# Side-chain recognition between an antibody Fv and a GYD domain-containing protein

The target is a GYD domain-containing protein, whose residues appear without a prefix: MTTYVLLLNWTELGIRNVRESPKRLDAARRQLEEMGGSFKDFYLTMGEHDMVAICEAPDDAVAARFAITLGMNGNVRTRTLKAFPEAAYRELIGTL

The starting Fv, numbered sequentially along its heavy (H:) and light (L:) chains, is: VH: QVQLQESGPGLVAPSQSLSITCTVSGFTETYLMDNWVRQPPGKGLEWLGMINIAGGTFYNSALKSRLSISKDNSKSQVFLKMNSLHTDDTARYYCARKNNLAFPYWGQGTTLTVSS VL: DIVLTQSPASLSASVGETVTITCRASGNIDNWVAWYQQKQGKSPQLLVYYASNLADGVPSRFSGSGSGTQYSLKINSLQPDDFGSYYCQHTLASPYTFGGGTKLEIK

Predicted complex (target, then binder):
Amino acid sequence: MTTYVLLLNWTELGIRNVRESPKRLDAARRQLEEMGGSFKDFYLTMGEHDMVAICEAPDDAVAARFAITLGMNGNVRTRTLKAFPEAAYRELIGTL
Amino acid sequence: QVQLQESGPGLVAPSQSLSITCTVSGFTETYLMDNWVRQPPGKGLEWLGMINIAGGTFYNSALKSRLSISKDNSKSQVFLKMNSLHTDDTARYYCARKNNLAFPYWGQGTTLTVSS
Amino acid sequence: DIVLTQSPASLSASVGETVTITCRASGNIDNWVAWYQQKQGKSPQLLVYYASNLADGVPSRFSGSGSGTQYSLKINSLQPDDFGSYYCQHTLASPYTFGGGTKLEIK
């Protein structure tokens, strides 16, 4: 399992229908689980991004398919970071 | 050429268990998810469950206490087990493969009759 | 679970007519809808995915439409080969429930 950080912003359509956002999140969580991944954390954020999610997926292709799936209805745009959790970060640094 | 083939016992007595195998061949896609669907004679389609690429399983809520889906990737086989059979479990059982949007691939189905 | 109510349950029409089958969801499914054709004794065949996209090889006389909780499959200029049963299905998230089906009979 690989960790990803999703930085999300509502589109104009997404914010106009923002009352549906929790249901869209519930559906997205299930879609990722059905694709073999999982949500680790989710935050509504203030600042440059509207929401941040921490996800796991089996590989980059699944993560990419999920990010595209999130955007298909036009409610959010995503930026995706491939992430190393602290233990993996420490191991990586420790082998330099 | 892609293919899904179901095989099962055909006839089973009530209270026994069903085991159906779906043999999968010819696919190069690694993202497809394996699903089971049944259709009682003269009736509609009923989704039973699925298994994802990571081995996670999801079931029809009404049937989940009796269902088990598993797979053997080395044999390219997906298995459906259903316990405590009733006569109303008589149906044609399909395996199908799902992409992100729909079920573009279906097997021919295998008929199960539950009868004394 | 999302319930799909499909109507009509059966339909008779003549070759050359246009028919519409509807699918109503108990909750918003955001275009995550597929339509299938099933001929007697055969497996379902995908016609439409994501509400309005035709699957490969499907004639353009088939079209899907709708949004939110209301979806339709339209068949223009019915041909004899269109006889059979039609099912809608949502694919938003499991359980991936089907509508009750529409049996299309050609007069």
């Amino acid at each position: 399992m690989t960790t990803y950080v999703l930085l999300l912003n509502w589109t104009e359509l997404g914010i106009r229908n923002v009352r549906e956002s929790p249901k869209r999140l519930d559906a997205a969580r299930r879609q990722l689980e059905e694709m073999g991944g999982s949500f680790k954390d989710f935050y509504l954020t203030m600042g440059e991004h509207d929401m941040v999610a921490i996800c796991e997926a089996p590989d980059d292709a699944v993560a990419a398919r999920f990010a595209i799936t999130l955007g298909m209805n036009g409610n959010v745009r995503t930026r995706t970071l491939k992430a190393f959790p602290e233990a993996a970060y420490r191991e990586l640094i420790g082998t330099l | 050429q892609v293919q899904l083939q179901e095989s099962g016992p055909g006839l089973v007595a009530p209270s026994q268990s069903l085991s159906i195998t779906c043999t999968v061949s010819g696919f190069t896609e690694t993202y497809l998810m394996d699903n089971w669907v049944r259709q009682p004679p003269g009736k509609g389609l009923e989704w039973l469950g699925m298994i994802n690429i990571a081995g996670g399983t999801f079931y029809n809520s009404a049937l989940k206490s009796r269902l088990s889906i598993s797979k053997d990737n080395s044999k390219s086989q997906v298995f459906l087990k259903m316990n405590s059979l009733h006569t109303d479990d008589t149906a044609r059982y399909y395996c199908a493969r799902k992409n992100n949007l729909a079920f573009p691939y279906w097997g021919q189905g295998t008929t199960l009759t539950v009868s004394s | 679970d999302i319930v799909l109510t499909q109507s009509p349950a059966s339909l008779s029409a003549s070759v050359g007519e246009t028919v519409t089958i509807t699918c109503r969801a108990s909750g918003n499914i955001d275009n995550w809808v597929a339509w299938y054709q099933q001929k007697q004794g055969k497996s379902p065949q995908l016609l439409v995915y994501y509400a309005s996209n035709l699957a490969d090889g499907v004639p353009s006389r088939f079209s899907g439409s709708g949004s939110g909780t209301q979806y339709s499959l339209k068949i223009n200029s019915l041909q004899p080969d269109d006889f059979g049963s039609y099912y809608c299905q949502h694919t938003l998230a499991s359980p991936y429930t089907f509508g009750g089906g529409t049996k299309l009979e050609i007069k």

All structures and binding outcomes here come from prediction, and none has been measured.

## Trial 1: H:Asn52 to Phe

Compared with the starting design, which is the first template, H:Asn52 to Phe is predicted to bind worse. In CDR-H2, the asparagine hydrogen-bonds to the backbone of Glu33 and rests against Glu34, both in a target helix. Phenylalanine touches the same glutamates but cannot form that bond, and H:Phe58 shifts away from them toward Arg30. A small polar group seems to suit this site better than a ring, and the template keeps it.

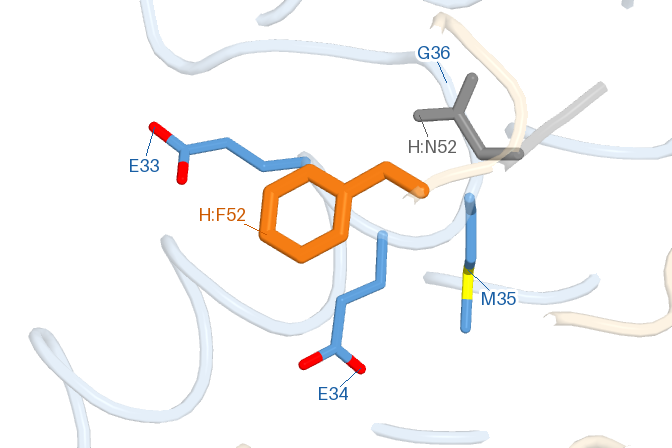
H:Asn52 to Phe is shown near Glu33 and Glu34, with the old side chain gray, the new one orange and target residues blue. These views use one predicted model apiece and draw its polar contacts as dashes; the text counts only contacts that most of the models share.

## Trial 2: L:Asp30 to Asn and L:Tyr50 to Thr

With L:Asp30 to Asn and L:Tyr50 to Thr, the Fv is expected to grip the target less well. In the template, the backbone of L:Asp30 in CDR-L1 hydrogen-bonds to Asn73, a target loop residue, while L:Tyr50 in CDR-L2 bonds to Asn73 and lies against Met72. The replacements only graze this patch. Threonine is probably too short to cover the methionine, although either mutation could be responsible. Neither is kept.

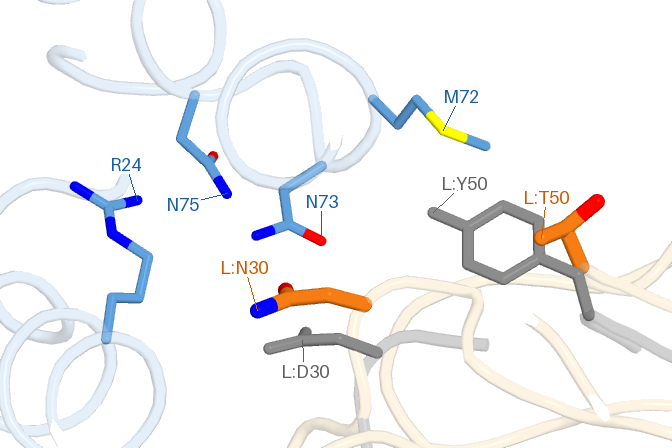
L:Asp30 to Asn and L:Tyr50 to Thr are shown with Met72 and Asn73.

## Trial 3: H:Met33 to Ser

H:Met33 to Ser probably leaves the Fv binding more tightly in the model. This CDR-H1 methionine merely brushes Glu34 and Met35, and serine makes no lasting contact. The gain appears nearby, where H:Tyr31 now hydrogen-bonds to Asp59 and lies against it and Ala61, although H:Asn52 loses touch with Glu34. Removing a bulky, little-used side chain may let the loop settle. The variant becomes the template.

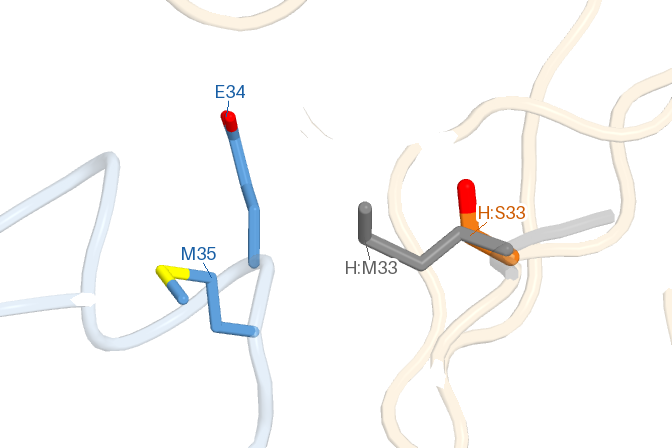
H:Met33 to Ser is shown beside Glu34 and Met35.

## Trial 4: H:Ile53 to Pro

Judged against the template, H:Ile53 to Pro confers diminished predicted binding. The CDR-H2 isoleucine lightly touches Met35, Pro58 and Val62, whereas proline holds no steady contact. H:Tyr31 also leaves Asp59 and Ala61, and a new hydrogen bond from L:Ser94 to Arg30 evidently does not compensate. Proline restricts the backbone and may reshape the loop, so the template retains isoleucine.

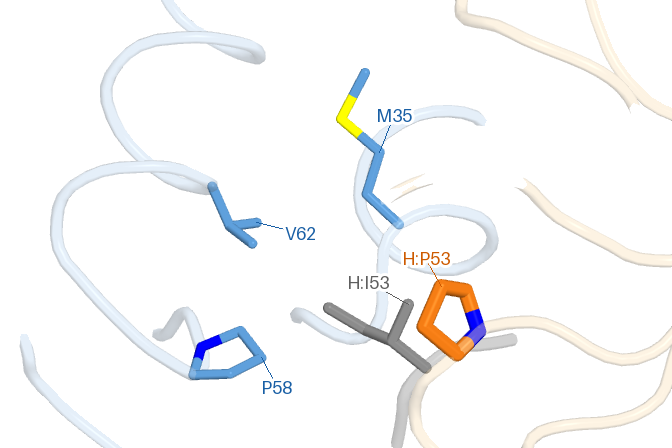
H:Ile53 to Pro is shown with Met35, Pro58 and Val62.

## Trial 5: L:Tyr50 to Trp and L:Thr91 to Val

The variant with L:Tyr50 to Trp and L:Thr91 to Val is predicted to bind more avidly than the template. Tryptophan gives up the tyrosine's hydrogen bond to Asn73 but spreads over both Met72 and Asn73, and L:Asn31 now bonds to Asn73 instead. H:Asn100 trades its hydrogen bond to Thr69 for simple contact.

A broad ring plausibly suits the flexible, nonpolar methionine. Position 91 in CDR-L3 has no steady target contact with either residue, but an indirect contribution cannot be excluded. Both mutations enter the template.

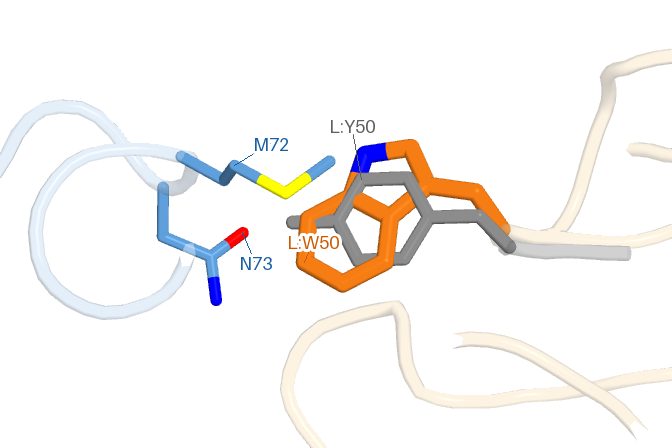
L:Tyr50 to Trp is shown with Met72 and Asn73.

## Trial 6: H:Phe58 to Ser and H:Leu101 to Ala

After H:Phe58 to Ser and H:Leu101 to Ala, predicted binding deteriorates sharply. In the template, the CDR-H2 phenylalanine lies against Glu33 and Glu34, and the CDR-H3 leucine against Met72. The variant cannot be placed reliably on the target, so its contacts are unknown. Stripping nonpolar surface from separate parts of the interface is a likely cause, and the pair is discarded.

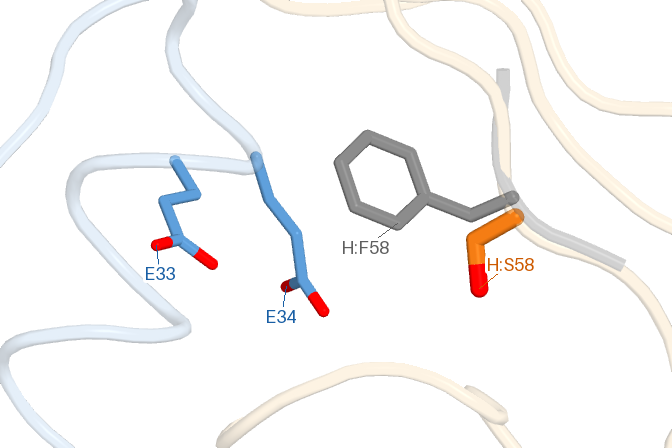
H:Phe58 to Ser is shown near Glu33 and Glu34.

## Trial 7: L:Ser94 to Asn and L:Tyr96 to Gly

Relative to the template, the combination of L:Ser94 to Asn and L:Tyr96 to Gly is predicted to bind far worse. Both original CDR-L3 residues hydrogen-bond to Glu34, and the tyrosine also rests against it. Neither replacement keeps a stable contact. H:Lys98 gains a salt bridge to Glu34, but charge pairing apparently cannot replace this fitted polar surrounding. The template is unchanged.

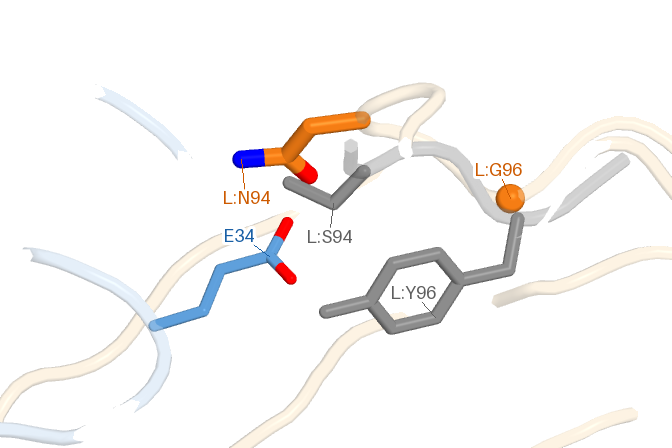
L:Ser94 to Asn and L:Tyr96 to Gly are shown around Glu34.

## Trial 8: L:Tyr96 to Gln

With L:Tyr96 to Gln, the modelled Fv grips the target much less well. Glutamine can donate hydrogen bonds, yet it hardly reaches Glu34. Other light-chain contacts go too, including the bonds from the L:Leu92 backbone to Gln31 and from L:Asn31 to Asn73. This single mutation shows the importance of the tyrosine, whose rigid ring probably both positions the hydroxyl and supports the surrounding fit. Tyrosine stays.

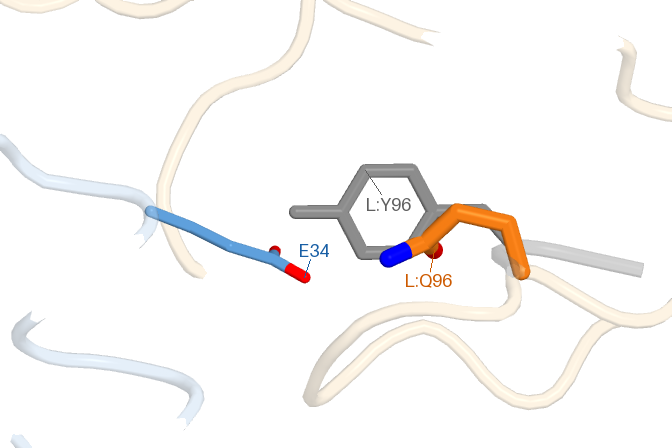
L:Tyr96 to Gln is shown beside Glu34.

## Trial 9: H:Phe103 to Met

H:Phe103 to Met is expected to leave the Fv binding about as tightly as before. Neither side chain at this CDR-H3 position makes sustained contact with the target. Exchanging one hydrophobic residue for another seems tolerable here but offers no clear gain, so the template keeps phenylalanine.

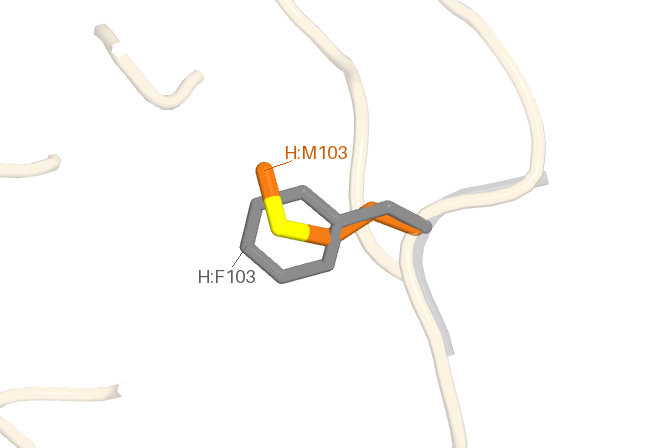
H:Phe103 to Met is shown, with no target residue close enough to be drawn.

## Trial 10: L:Asn31 to Arg and L:Ser94 to Lys

Against the template, L:Asn31 to Arg with L:Ser94 to Lys confers greatly diminished predicted binding. The original residues hydrogen-bond to Asn73 and Glu34, respectively, and the variant has no dependable modelled position on the target. Lysine might seem a natural partner for glutamate, but long, charged side chains may not fit where short ones bond at close range. Their separate effects are unresolved, and neither is adopted.

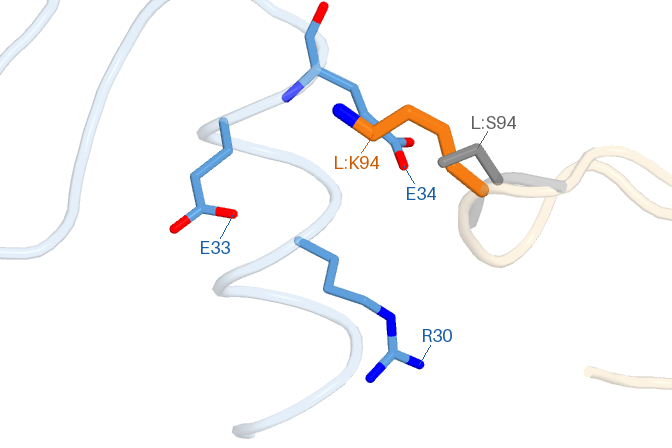
L:Ser94 to Lys is shown near Arg30, Glu33 and Glu34, with the variant laid onto the template's pose.

## Trial 11: H:Met50 to Tyr and H:Ala54 to Val

The variant with H:Met50 to Tyr and H:Ala54 to Val is likely, by prediction, to bind more avidly than the template. Both positions lie in CDR-H2. Tyrosine preserves the methionine's contact with Glu34 and adds a hydrogen bond to its backbone, while valine, like alanine, sits against Gly36 in a target loop.

CDR-H1 also engages differently: H:Ser33 hydrogen-bonds to Glu34, H:Leu32 meets Glu34 and Met35, and H:Tyr31 releases Asp59 and Ala61. Fuller enclosure of Glu34 is a plausible explanation, though the credit belongs to the pair. Both are carried forward.

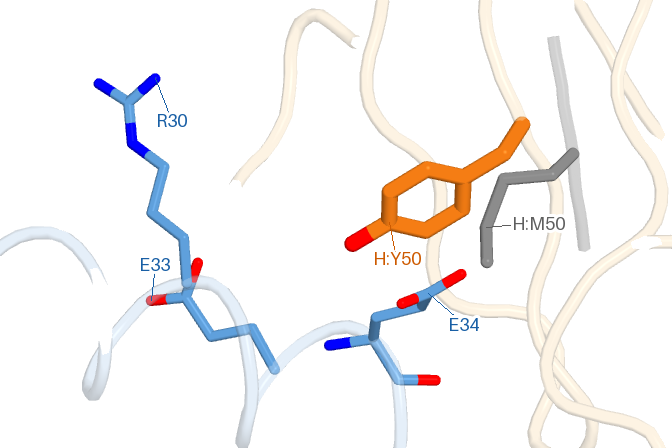
H:Met50 to Tyr is shown with Arg30, Glu33 and Glu34.

## Trial 12: H:Tyr50 to Arg and L:Ser94 to Arg

Following H:Tyr50 to Arg and L:Ser94 to Arg, computed binding deteriorates markedly. In the current template, H:Tyr50 holds Glu34 and the backbone of L:Ser94 hydrogen-bonds to Arg30. No trustworthy arrangement emerges for the variant. Although the neighbouring glutamates are acidic, the arginines may crowd the site or repel Arg30. Both are set aside.

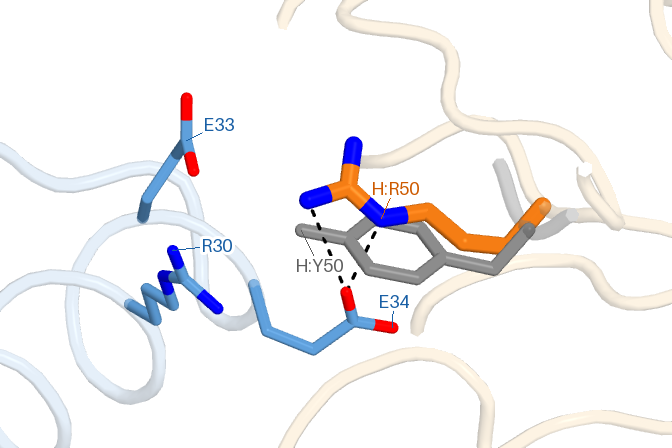
H:Tyr50 to Arg is shown near Arg30, Glu33 and Glu34.

## Trial 13: H:Glu29 to Asp and H:Thr30 to Lys

Compared with the template, the pairing of H:Glu29 to Asp and H:Thr30 to Lys is predicted to bind about equally well. Position 29 has no persistent target contact in either form, and position 30 only skims Arg65 as threonine or lysine. This edge of CDR-H1 is probably exposed enough to accommodate the added charge. The template stands.

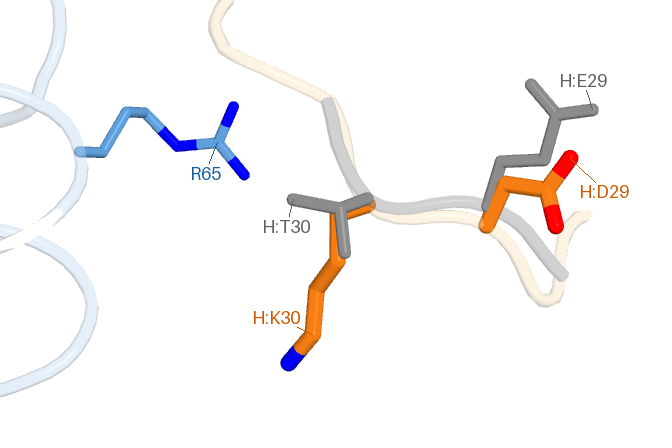
H:Glu29 to Asp and H:Thr30 to Lys are shown with Arg65.

## Trial 14: H:Tyr50 to Asp

With H:Tyr50 to Asp, the Fv is predicted to grip the target far worse. The ring that lies against Glu34 and bonds to its backbone is gone, and the model finds no convincing placement for the variant. Aspartate is short and brings negative charge toward Glu33 and Glu34, so lost contact and repulsion may both contribute. The template keeps tyrosine.

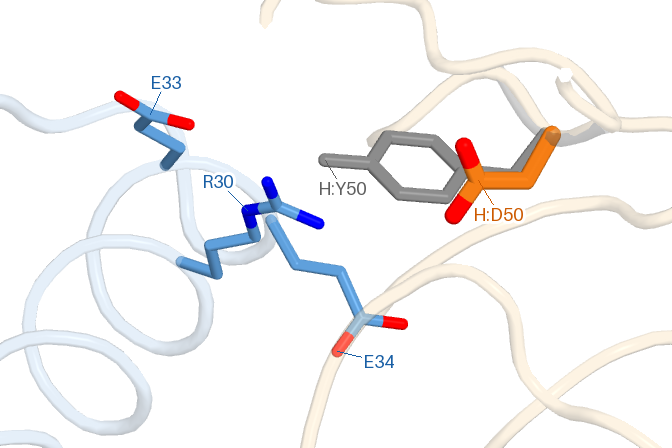
H:Tyr50 to Asp is shown near Arg30, Glu33 and Glu34, with the variant laid onto the template's pose.

## Trial 15: H:Phe58 to Leu

H:Phe58 to Leu probably leaves the modelled Fv binding less tightly. In this template the phenylalanine lies against Arg30, a contact that leucine does not maintain. Hydrophobic character alone therefore seems insufficient, perhaps because a flat ring reaches farther and offers arginine a better face. Phenylalanine is retained.

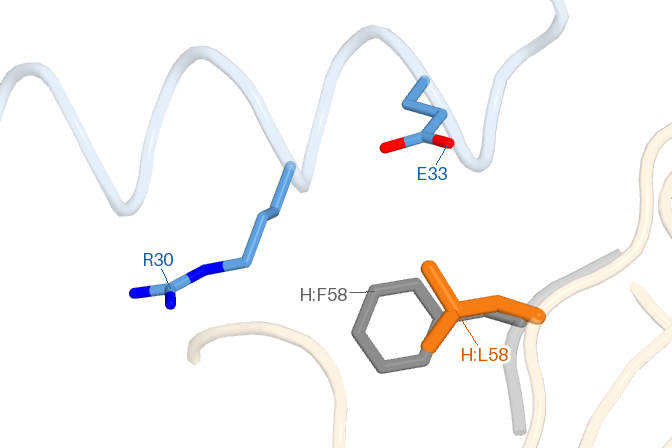
H:Phe58 to Leu is shown with Arg30 and Glu33.

## Trial 16: H:Ser33 to Arg and H:Tyr50 to Met

Judged against the template, H:Ser33 to Arg with H:Tyr50 to Met confers weaker predicted binding. Arginine contacts Met35 instead of taking over the serine's hydrogen bond to Glu34. Methionine still touches Glu34 but cannot bond to its backbone as tyrosine does, and H:Leu32 and H:Asn52 lose contact with that glutamate. H:Tyr31 returns to Asp59 and Ala61, which suggests that this outer patch is worth less than a close fit around Glu34. Neither mutation is kept.

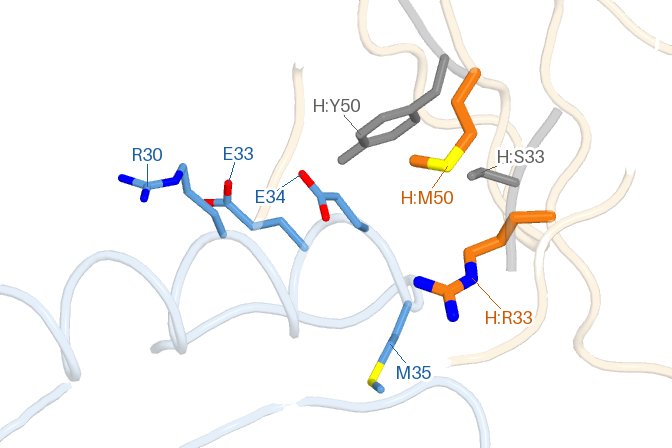
H:Ser33 to Arg and H:Tyr50 to Met are shown with Glu33, Glu34 and Met35.

## Trial 17: L:Ser94 to Lys and L:Tyr96 to Val

The variant with L:Ser94 to Lys and L:Tyr96 to Val is expected to bind much less avidly than the template. In place of the serine's backbone bond to Arg30, lysine lies along Arg30 and forms a salt bridge with Glu33. Valine loses the tyrosine's hold on Glu34, while H:Phe58 leaves Arg30 and H:Asn100 leaves Arg65. Given trial 8, removing the tyrosine could account for much of the decline. The template is unchanged.

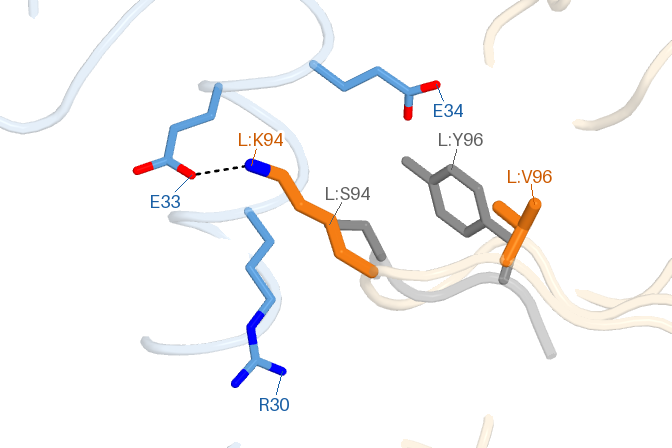
L:Ser94 to Lys and L:Tyr96 to Val are shown with Arg30, Glu33 and Glu34.

## The resulting design

The best design is the template from trial 11, which combines H:Met33 to Ser, H:Met50 to Tyr, H:Ala54 to Val, L:Tyr50 to Trp and L:Thr91 to Val. It is predicted to bind far better than the starting Fv, with a confidently modelled interface.

Its sequence is: VH: QVQLQESGPGLVAPSQSLSITCTVSGFTETYLSDNWVRQPPGKGLEWLGYINIVGGTFYNSALKSRLSISKDNSKSQVFLKMNSLHTDDTARYYCARKNNLAFPYWGQGTTLTVSS VL: DIVLTQSPASLSASVGETVTITCRASGNIDNWVAWYQQKQGKSPQLLVYWASNLADGVPSRFSGSGSGTQYSLKINSLQPDDFGSYYCQHVLASPYTFGGGTKLEIK

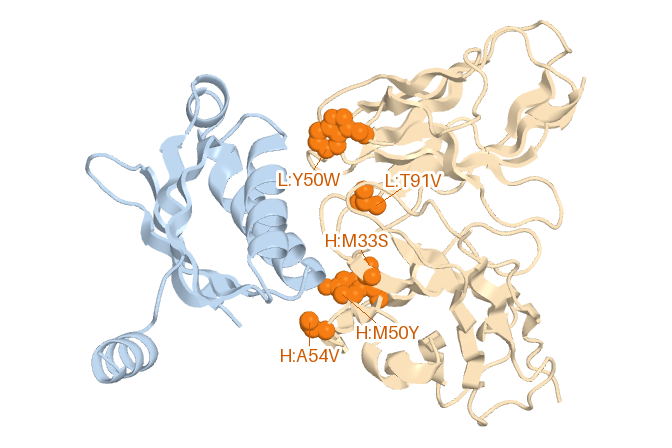
The whole final complex is shown with the target pale blue, the Fv pale orange and the side chains that differ from the start as orange spheres.

## What the target asks of a binder

The predictions favor enclosing Glu34 with well-placed hydrogen-bonding groups. L:Tyr96 and H:Tyr50 each supply a ring and a hydroxyl, H:Ser33 adds a compact polar partner, and H:Lys98 forms a salt bridge. Alongside them, H:Asn52 bonds to the Glu33 backbone and the aromatic H:Phe58 covers Arg30. L:Ser94 and L:Leu92 bond through their backbones to Arg30 and Gln31, while H:Val54 offers a small nonpolar surface to Gly36.

At Thr69, Met72 and Asn73, the models favor broad aromatic surfaces with polar support. L:Trp32 and L:Trp50 cover Met72, L:Trp32 and the L:Asp30 backbone bond to Asn73, and H:Asn100 bonds to Arg65 and Thr69.

The predictions argue against replacing the rings at L:96 and H:58 with smaller residues, and against aspartate at H:50, phenylalanine at H:52 or proline at H:53. Variants that add arginine or lysine near the glutamates also fare worse, though always in the company of another mutation. Peripheral changes at H:29, H:30 and H:103 make little difference. Overall, the models favor aromatic coverage and closely fitted hydrogen bonds over the simple addition of opposite charge.